The target was a DUF4145 domain-containing protein from Cellvibrionales.

Target sequence: MPIFFEDFERTENSDEIFGVMGRALVIATRFDSMCKTLARAIDLKFPALLQRISDSDFESLIEKSKKKYSTLDKSIKKIELSRDLFVILDDARKARNAVVHDLAIGLEGCVDTKLDEVGFLSEVSKCIFDLARGEVLISNLIQVFNGEEPMRSDRILAYRDGVVSWVIEK

Starting minibinder sequence: MSREGLSREDREYVRMMDRLRELARLLEEAREEGFSDEFLAEIIFAYLRNIGIDPRDLVEAMVRAERRRQ

Predicted starting complex, target first:
């Protein structure tokens, strides 16, 4: 007998699980693509001088434009952004790594008898929840750097939940 | 549908996204007042860095970590 068939199995149920993983991979790949788009937007819109400007040179630039910058700075400071934005992106990065590297381990064999299917789908759902939140944040950052209109806030939670359902539901 | 029954985390997440929309609006107004794209980029980077977010490091770390696994 070929060794291949000892370790590899396909059933109707395992094919459904493979479908979930395939859709999860699509979402992880979409997040990757959005991150690359943001990196390109930074490189094109905000020149490489940001990579060469020291903190002291930057402070000198700010002082030179004090009148106009002071008014803009006051307006920006009224916008209460927080470090929780970083946590959202970090959670999405961890979820992307799990989808690409971890969640598919062992799925080639005996899914019907070895897989804790409820636990597996719960892990995938959590990963997609985090990825969708990170995707919206990356998309909004792209729009901010491009001067374009971000996703409407009244649709954000429905988008996240819709992406989770799209991956998980058979 | 209604936001009735939203968790605290969901409300904070939506609020943060609303604040990014306001930032985008301020940037558009600044461009109309004569700020150059280059100058706005430097101010926005400074602001984000001052609140603990370096968008360049965050995005490049995500992109580079992914490449190293290929």
């Amino acid at each position: 007998m070929p060794i291949f068939f000892e370790d590899f199995e396909r059933t109707e149920n395992s094919d459904e699980i493979f479908g979930v993983m395939g859709r999860a991979l699509v979402i992880a790949t979409r997040f990757d693509s959005m991150c690359k788009t943001l990196a390109r937007a930074i490189d094109l819109k905000f020149p490489a001088l940001l990579q060469r400007i020291s903190d002291s040179d930057f402070e000198s630039l700010i002082e030179k434009s004090k009148k106009k910058y002071s008014t803009l700075d006051k307006s920006i400071k009224k916008i209460e952004l927080s470090r929780d934005l970083f946590v959202i992106l970090d959670d999405a990065r961890k979820a992307r790594n799990a989808v690409v590297h971890d969640l598919a381990i062992g799925l080639e064999g005996c899914v019907d008898t070895k897989l804790d299917e409820v636990g597996f789908l719960s892990e995938v759902s959590k990963c997609i929840f985090d990825l969708a939140r990170g995707e919206v944040l990356i998309s909004n950052l792209i729009q901010v750097f491009n001067g374009e209109e971000p996703m409407r806030s009244d649709r954000i939670l429905a988008y996240r939940d819709g992406v989770v359902s799209w991956v998980i539901e058979k | 549908m209604s936001r009735e029954g939203l968790s605290r985390e969901d409300r904070e997440y939506v609020r943060m996204m609303d604040r990014l929309r306001e930032l985008a609006r301020l940037l558009e107004e600044a461009r109309e007042e004569g700020f150059s794209d280059e100058f706005l980029a430097e101010i926005i980077f400074a602001y984000l860095r001052n609140i603990g977010i370096d968008p360049r490091d965050l995005v490049e770390a995500m992109v580079r970590a992914e490449r190293r696994r290929q």

All structures here were computed, and each statement about binding is a prediction from a modelled interface rather than a measurement.

## Round 1: Tyr13

The first substitution put phenylalanine in place of Tyr13, in the binder's first helix. The tyrosine lay against the target's Ile88, Arg133, Ile156 and Leu157 and hydrogen-bonded to the backbone of Arg133.

The complex was predicted to form about as readily as before, so the starting design remained the baseline. Phenylalanine lost the hydrogen bond but kept the packing and added the target's Val136, suggesting that the ring mattered more than its hydroxyl.

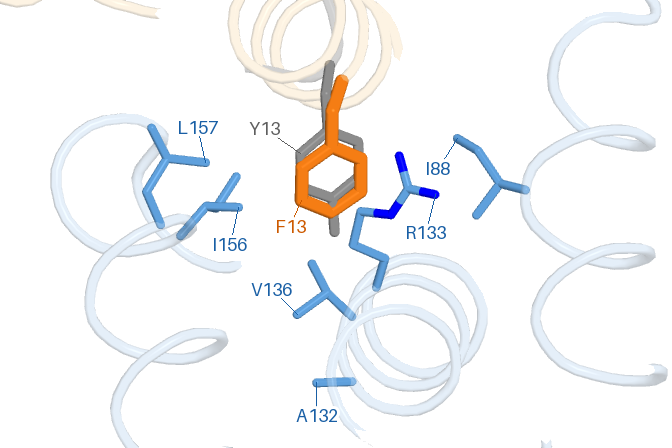
Phenylalanine (orange) in place of Tyr13 (gray), with target residues including Ile88, Arg133 and Val136 in blue. The close-ups each come from a single predicted structure, whose polar contacts are dashed; a bond that most other predictions lack is treated as absent in the text.

## Round 2: Asp10

Glutamine went in place of Asp10, a first-helix residue that touched the target's Leu157 and formed a salt bridge with its Arg160.

Predicted binding strength seemed far lower than for the baseline. The variant could not be placed reliably on the target. Glutamine is longer and uncharged, so losing the attraction to Arg160 was a plausible cause.

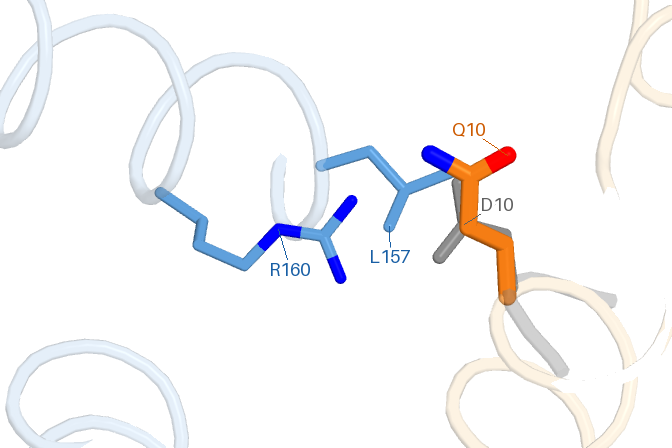
Glutamine in place of Asp10, beside target Leu157 and Arg160.

## Round 3: Val14

One helical turn along, phenylalanine was tried in place of Val14, which rested on the target's Leu157.

This likely made a far looser binder than the baseline, according to the prediction. No dependable arrangement of the complex emerged. A large ring may have lacked room where the compact valine had fitted.

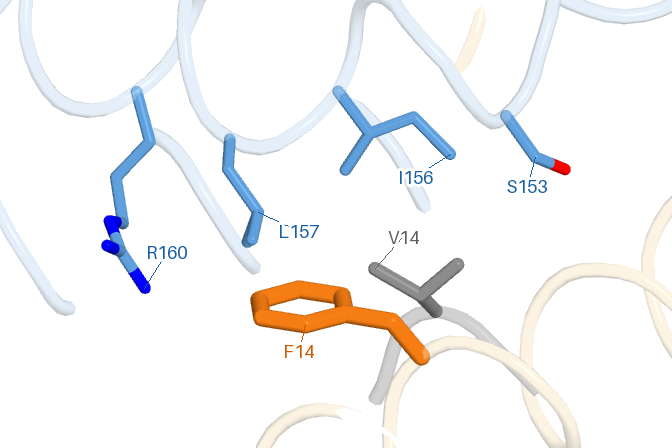
Phenylalanine in place of Val14, overlaid on the earlier pose near target Ser153, Ile156 and Leu157.

## Round 4: Leu40

In the binder's second helix, lysine went in place of Leu40, which only grazed the target's Leu72.

The computed strength of binding shrank, and the variant's position on the target became uncertain. So light a contact explained little, though a charge in these largely nonpolar surroundings may have been costly.

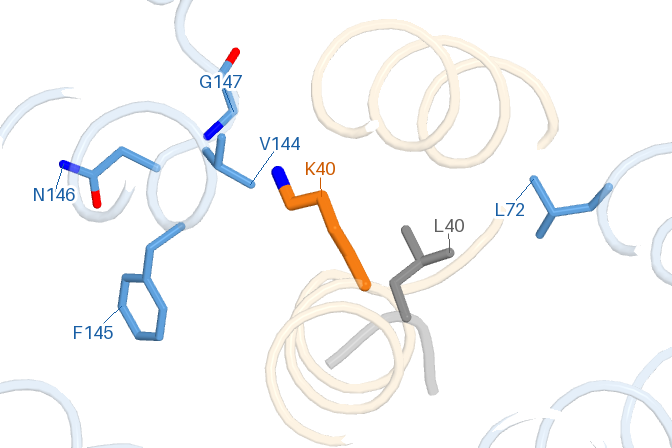
Lysine in place of Leu40, near target Leu72, Val144 and Phe145.

## Round 5: Leu20 and Phe39

This round combined arginine in place of Leu20 with leucine in place of Phe39. Leu20, in the first helix, contacted the target's Leu81; Phe39, in the second, lay against its Ser65 and Tyr69.

With both substitutions, the complex was predicted to form far less readily, and no clear binding mode was found. Burying arginine among hydrophobic residues is generally expensive, but the lost ring at position 39 could also have contributed.

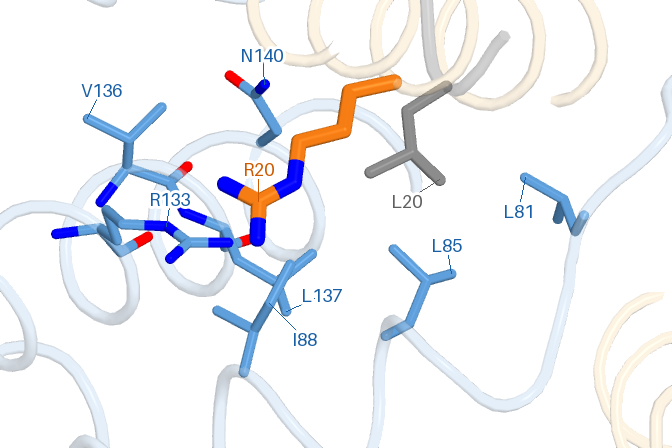
Arginine in place of Leu20, overlaid on the earlier pose near target Leu81, Leu85 and Leu137.

## Round 6: Leu23

Alanine was put in place of Leu23, which reached from the first helix to the target's Ile76, Ile79 and Val144.

Binding appeared weaker than for the baseline in the prediction, and the modelled placement was unreliable. Alanine's methyl group was probably too short to fill the space among these hydrophobic side chains.

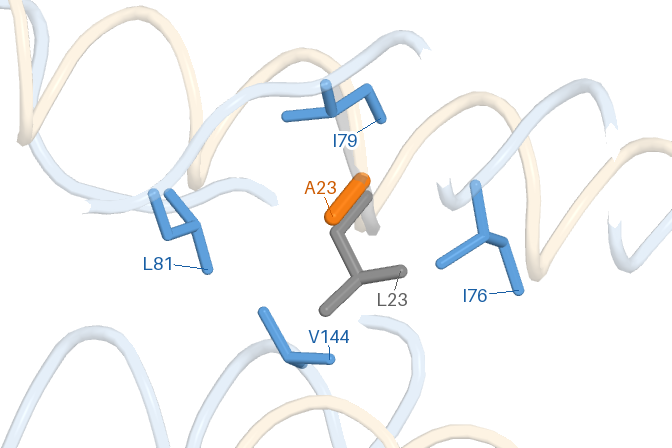
Alanine in place of Leu23, with target Ile76, Ile79 and Val144.

## Round 7: Phe39

Tyrosine went in place of Phe39, the second-helix ring lying against the target's Ser65 and Tyr69.

The substitution was predicted to make a looser binder. Tyrosine kept both neighbours, added the target's Lys68 and hydrogen-bonded to the backbone of Ser65. These contacts did not explain the decline, a reminder that an added hydrogen bond need not be a net gain.

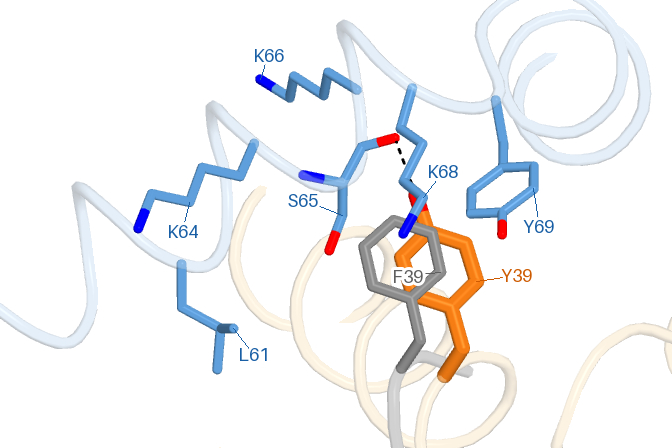
Tyrosine in place of Phe39, near target Ser65, Lys68 and Tyr69.

## Round 8: Arg19

Methionine was tried in place of Arg19, a first-helix residue that touched the target's Ile79 and Glu80 and hydrogen-bonded to the latter's backbone.

Predicted binding grew stronger, and this variant became the baseline. Methionine contacted the target's Ile79 and Leu81, while the binder's Arg15 took over the bond to the Glu80 backbone. A flexible nonpolar chain may have suited those greasy neighbours better, although other contacts also shifted.

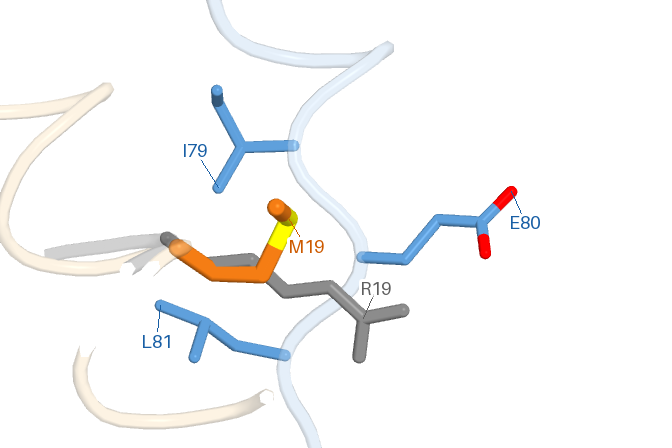
Methionine in place of Arg19, beside target Ile79, Glu80 and Leu81.

## Round 9: Leu48

Glutamate went in place of Leu48, a second-helix residue in only marginal contact with the target's Phe145.

The complex was expected to form far less readily than with the baseline, and its geometry could not be settled. The nearby target surface was mostly hydrophobic, so a carboxylate there may have lost its water without finding a partner.

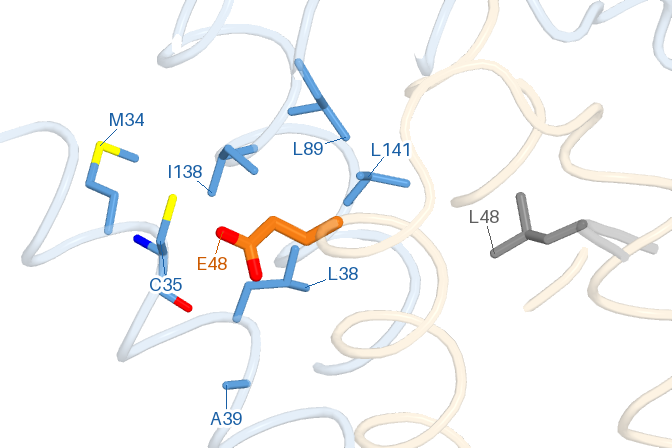
Glutamate in place of Leu48, overlaid on the earlier pose near target Leu38, Ile138 and Leu141.

## Round 10: Phe35

In the loop between the binder's first two helices, glutamine was put in place of Phe35, which leaned on the target's Tyr69.

Modelled binding strength seemed far below the baseline's, with no trustworthy placement. Removing the ring may have cost an aromatic contact, destabilized the binder's own turn, or both.

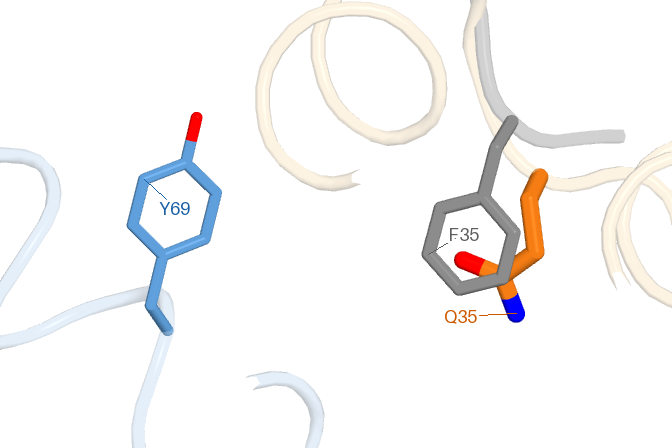
Glutamine in place of Phe35, next to target Tyr69.

## Round 11: Asp10

Lysine went in place of Asp10, which still touched the target's Leu157 and paired with its Arg160.

This likely gave a far looser binder, as computed, and the complex had no well-defined arrangement. Lysine would have set a positive charge against arginine. Together with the glutamine result, this suggested that position 10 needed its negative charge.

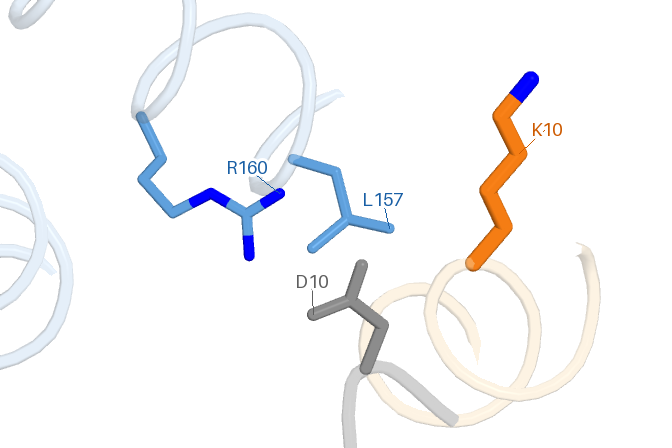
Lysine in place of Asp10, overlaid on the earlier pose beside target Leu157 and Arg160.

## Round 12: Ile43

Threonine was tried in place of Ile43, a second-helix residue that by then merely brushed the target's Ser65 and Ile76.

The predicted strength of binding persisted at about the same level, and the baseline was kept. Threonine made similarly faint contact with the target's Phe58 and Ile76. Little seemed to depend on this side chain, and threonine preserved isoleucine's branched shape.

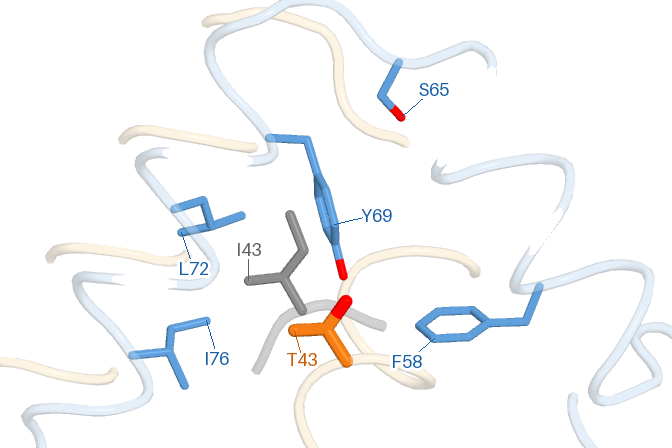
Threonine in place of Ile43, near target Phe58, Ser65 and Ile76.

## Round 13: Phe39 and Tyr47

The second helix received methionine in place of Phe39 and glutamate in place of Tyr47. Phe39 touched the target's Lys68 and Tyr69. Tyr47 lay against its Ile76, Ile79 and Leu81, hydrogen-bonding to the backbone of the last two.

The complex was predicted to form less readily. Methionine found no lasting partner, and glutamate sat near the target's like-charged Asp73. Lost packing and repulsion were both plausible causes, and the substitutions' effects could not be separated.

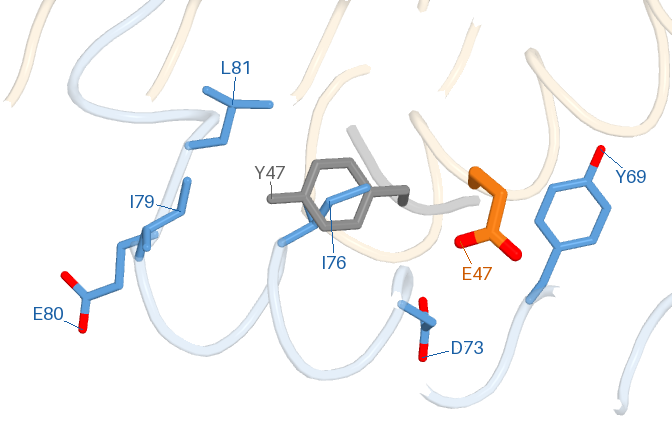
Glutamate in place of Tyr47, near target Asp73, Ile76, Ile79 and Leu81.

## Round 14: Ile53

Serine went in place of Ile53, in the loop after the binder's second helix, where isoleucine contacted the target's Arg83 and Leu85.

Predicted binding strength seemed higher than for the baseline, and serine was carried forward with Met19. Serine itself made no consistent target contact, but the binder shifted. Its Met16, Leu20 and Arg21 gained packing with the target's Ile88, Leu141 and Glu149, respectively, while some other contacts disappeared. The smaller residue may have allowed a better overall seating.

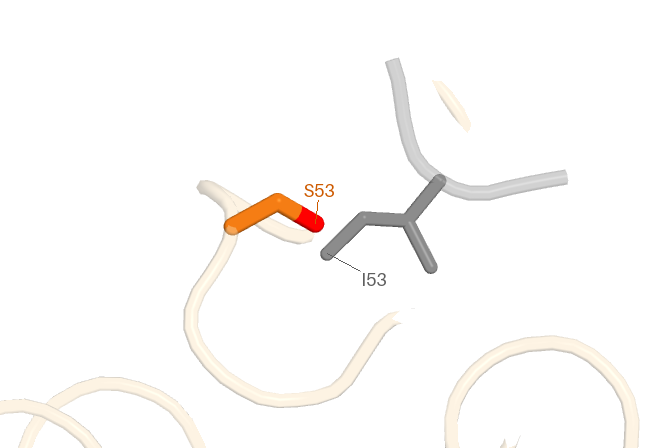
Serine in place of Ile53, with the old binder overlaid on the new pose and no target residue near enough to draw.

## Round 15: Asp18

Glutamate was put in place of Asp18, which hydrogen-bonded from the first helix to the target's Ser153.

The substitution was predicted to make a tighter binder and joined the baseline. Glutamate rested against Ser153, though without the hydrogen bond in this model. The contacts offered little explanation; glutamate's greater preference for helices may have helped.

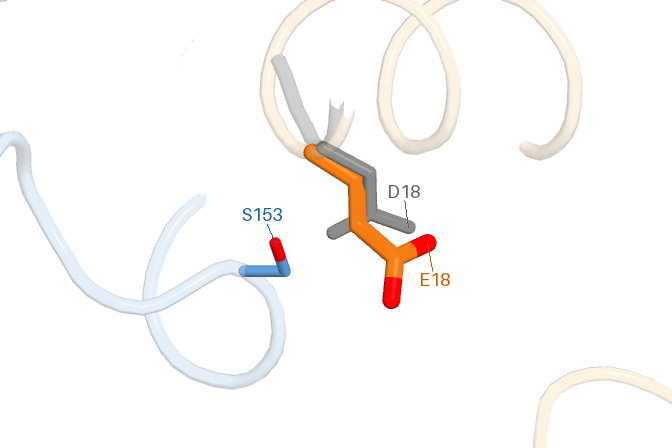
Glutamate in place of Asp18, beside target Ser153.

## Round 16: Ile51 and Leu58

Phenylalanine went in place of both Ile51 and Leu58. Ile51, in the loop after the second helix, touched the target's Leu85; Leu58, in the third helix, had no regular target partner.

The computed strength of binding grew, and both substitutions entered the baseline. Phe51 still contacted Leu85, and Phe58 stayed off the target. The binder's Arg25 gained a salt bridge to the target's Glu149, and its Met16 reached Leu85. Fuller packing at the interface or within the binder could have been responsible, so neither ring could be credited alone.

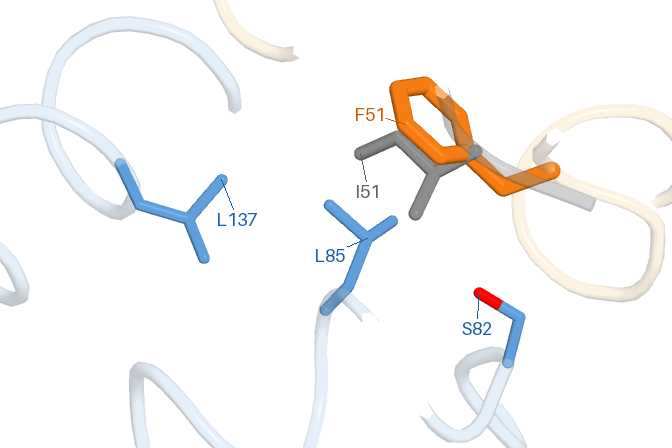
Phenylalanine in place of Ile51, near target Ser82, Leu85 and Leu137.

## Round 17: Phe39 and Phe51

Tryptophan was tried in place of Phe39, together with methionine in place of Phe51. Phe39 now only skimmed the target's Arg52, while Phe51 lay on its Leu85.

The complex was predicted to form far less readily. Methionine kept the Leu85 contact, and tryptophan made no stable one. The binder's Glu38 and Phe45 lost their contacts with the target's Ala48 and Leu49, hinting at a disturbed second helix, though either substitution could have caused it.

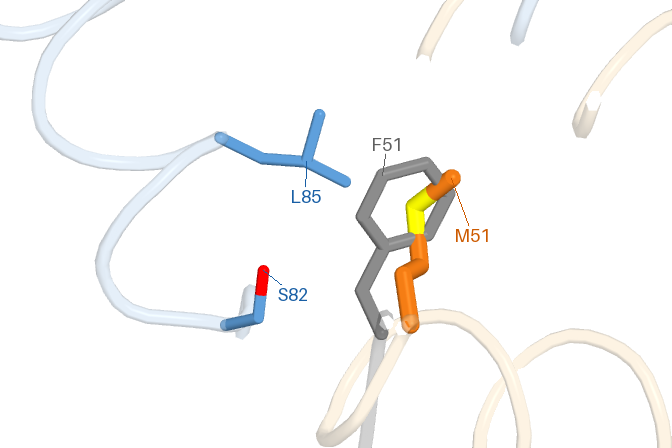
Methionine in place of Phe51, beside target Ser82 and Leu85.

## Round 18: Leu27

Tyrosine went in place of Leu27, a first-helix residue that lightly touched the target's Val144.

Binding seemed far weaker than for the baseline in the prediction. Tyrosine just reached the target's Phe46 and Gly147, while the binder lost Arg25's salt bridge to Glu149 and Glu38's contact with Ala48. The bulkier side chain may have pushed neighbouring parts of the interface out of position.

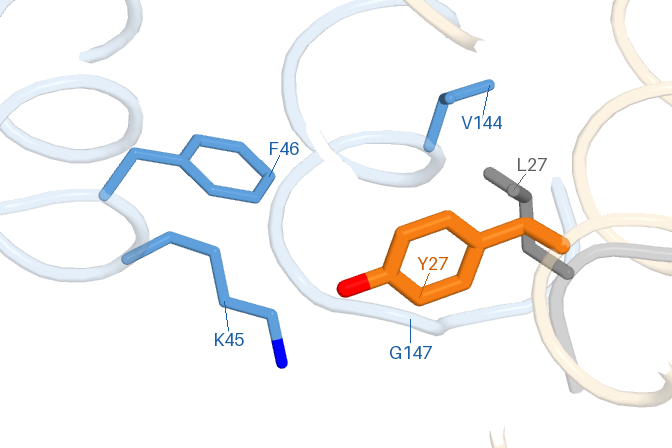
Tyrosine in place of Leu27, near target Phe46, Val144 and Gly147.

## Round 19: Ile44

Leucine was put in place of Ile44, which sat in the second helix against the target's Val144 and Phe145.

This likely made a looser binder, by the prediction. Leucine kept both partners, but the binder's adjacent Phe45 lost the target's Leu49. Since these isomers differ only in branching, shape probably mattered here.

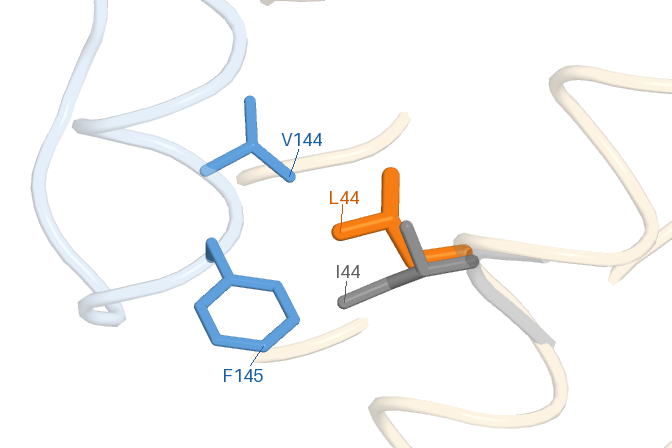
Leucine in place of Ile44, with target Val144 and Phe145.

## What the predictions favored

The best design came from round 16 and carried Glu18, Met19, Phe51, Ser53 and Phe58. It was predicted to bind far better than the starting design, with a confidently modelled interface.

Final sequence: MSREGLSREDREYVRMMEMLRELARLLEEAREEGFSDEFLAEIIFAYLRNFGSDPRDFVEAMVRAERRRQ

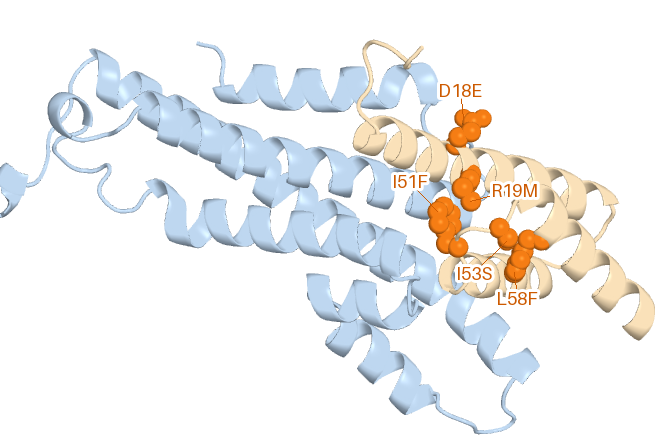
The final complex, with the target pale blue, the binder pale orange and the substituted side chains as orange spheres.

The predictions favored a hydrophobic centre. In the first helix, an aromatic ring at binder position 13, compact Val14, Met16, Met17 and Leu20 covered the target's Leu85, Ile88, Val136, Leu137, Leu141, Ile156 and Leu157. From the second helix and following loop, Ile44, Phe45, Leu48 and Phe51 met a nonpolar surface that included the target's Leu49, Leu81, Leu85, Val144 and Phe145.

Around this centre, the models favored complementary charges: the binder's Asp10 with the target's Arg160, Arg21 and Arg25 with Glu149, Glu42 and Glu66 with Arg52, and Arg49 with Glu80. Of these, only Asp10 was tested directly. Binder positions 18, 19 and 53 did better with glutamate, methionine and serine, respectively, although the last two ended with no steady target contact.

The predictions argued against removing the negative charge at binder position 10, adding charge at 40 or 48 (and possibly 20 or 47), placing large rings at 14 or 27, shortening Leu23, making Phe35 polar or changing Ile44's branching. Every variant that replaced Phe39 also fared worse, although only tyrosine was tried alone.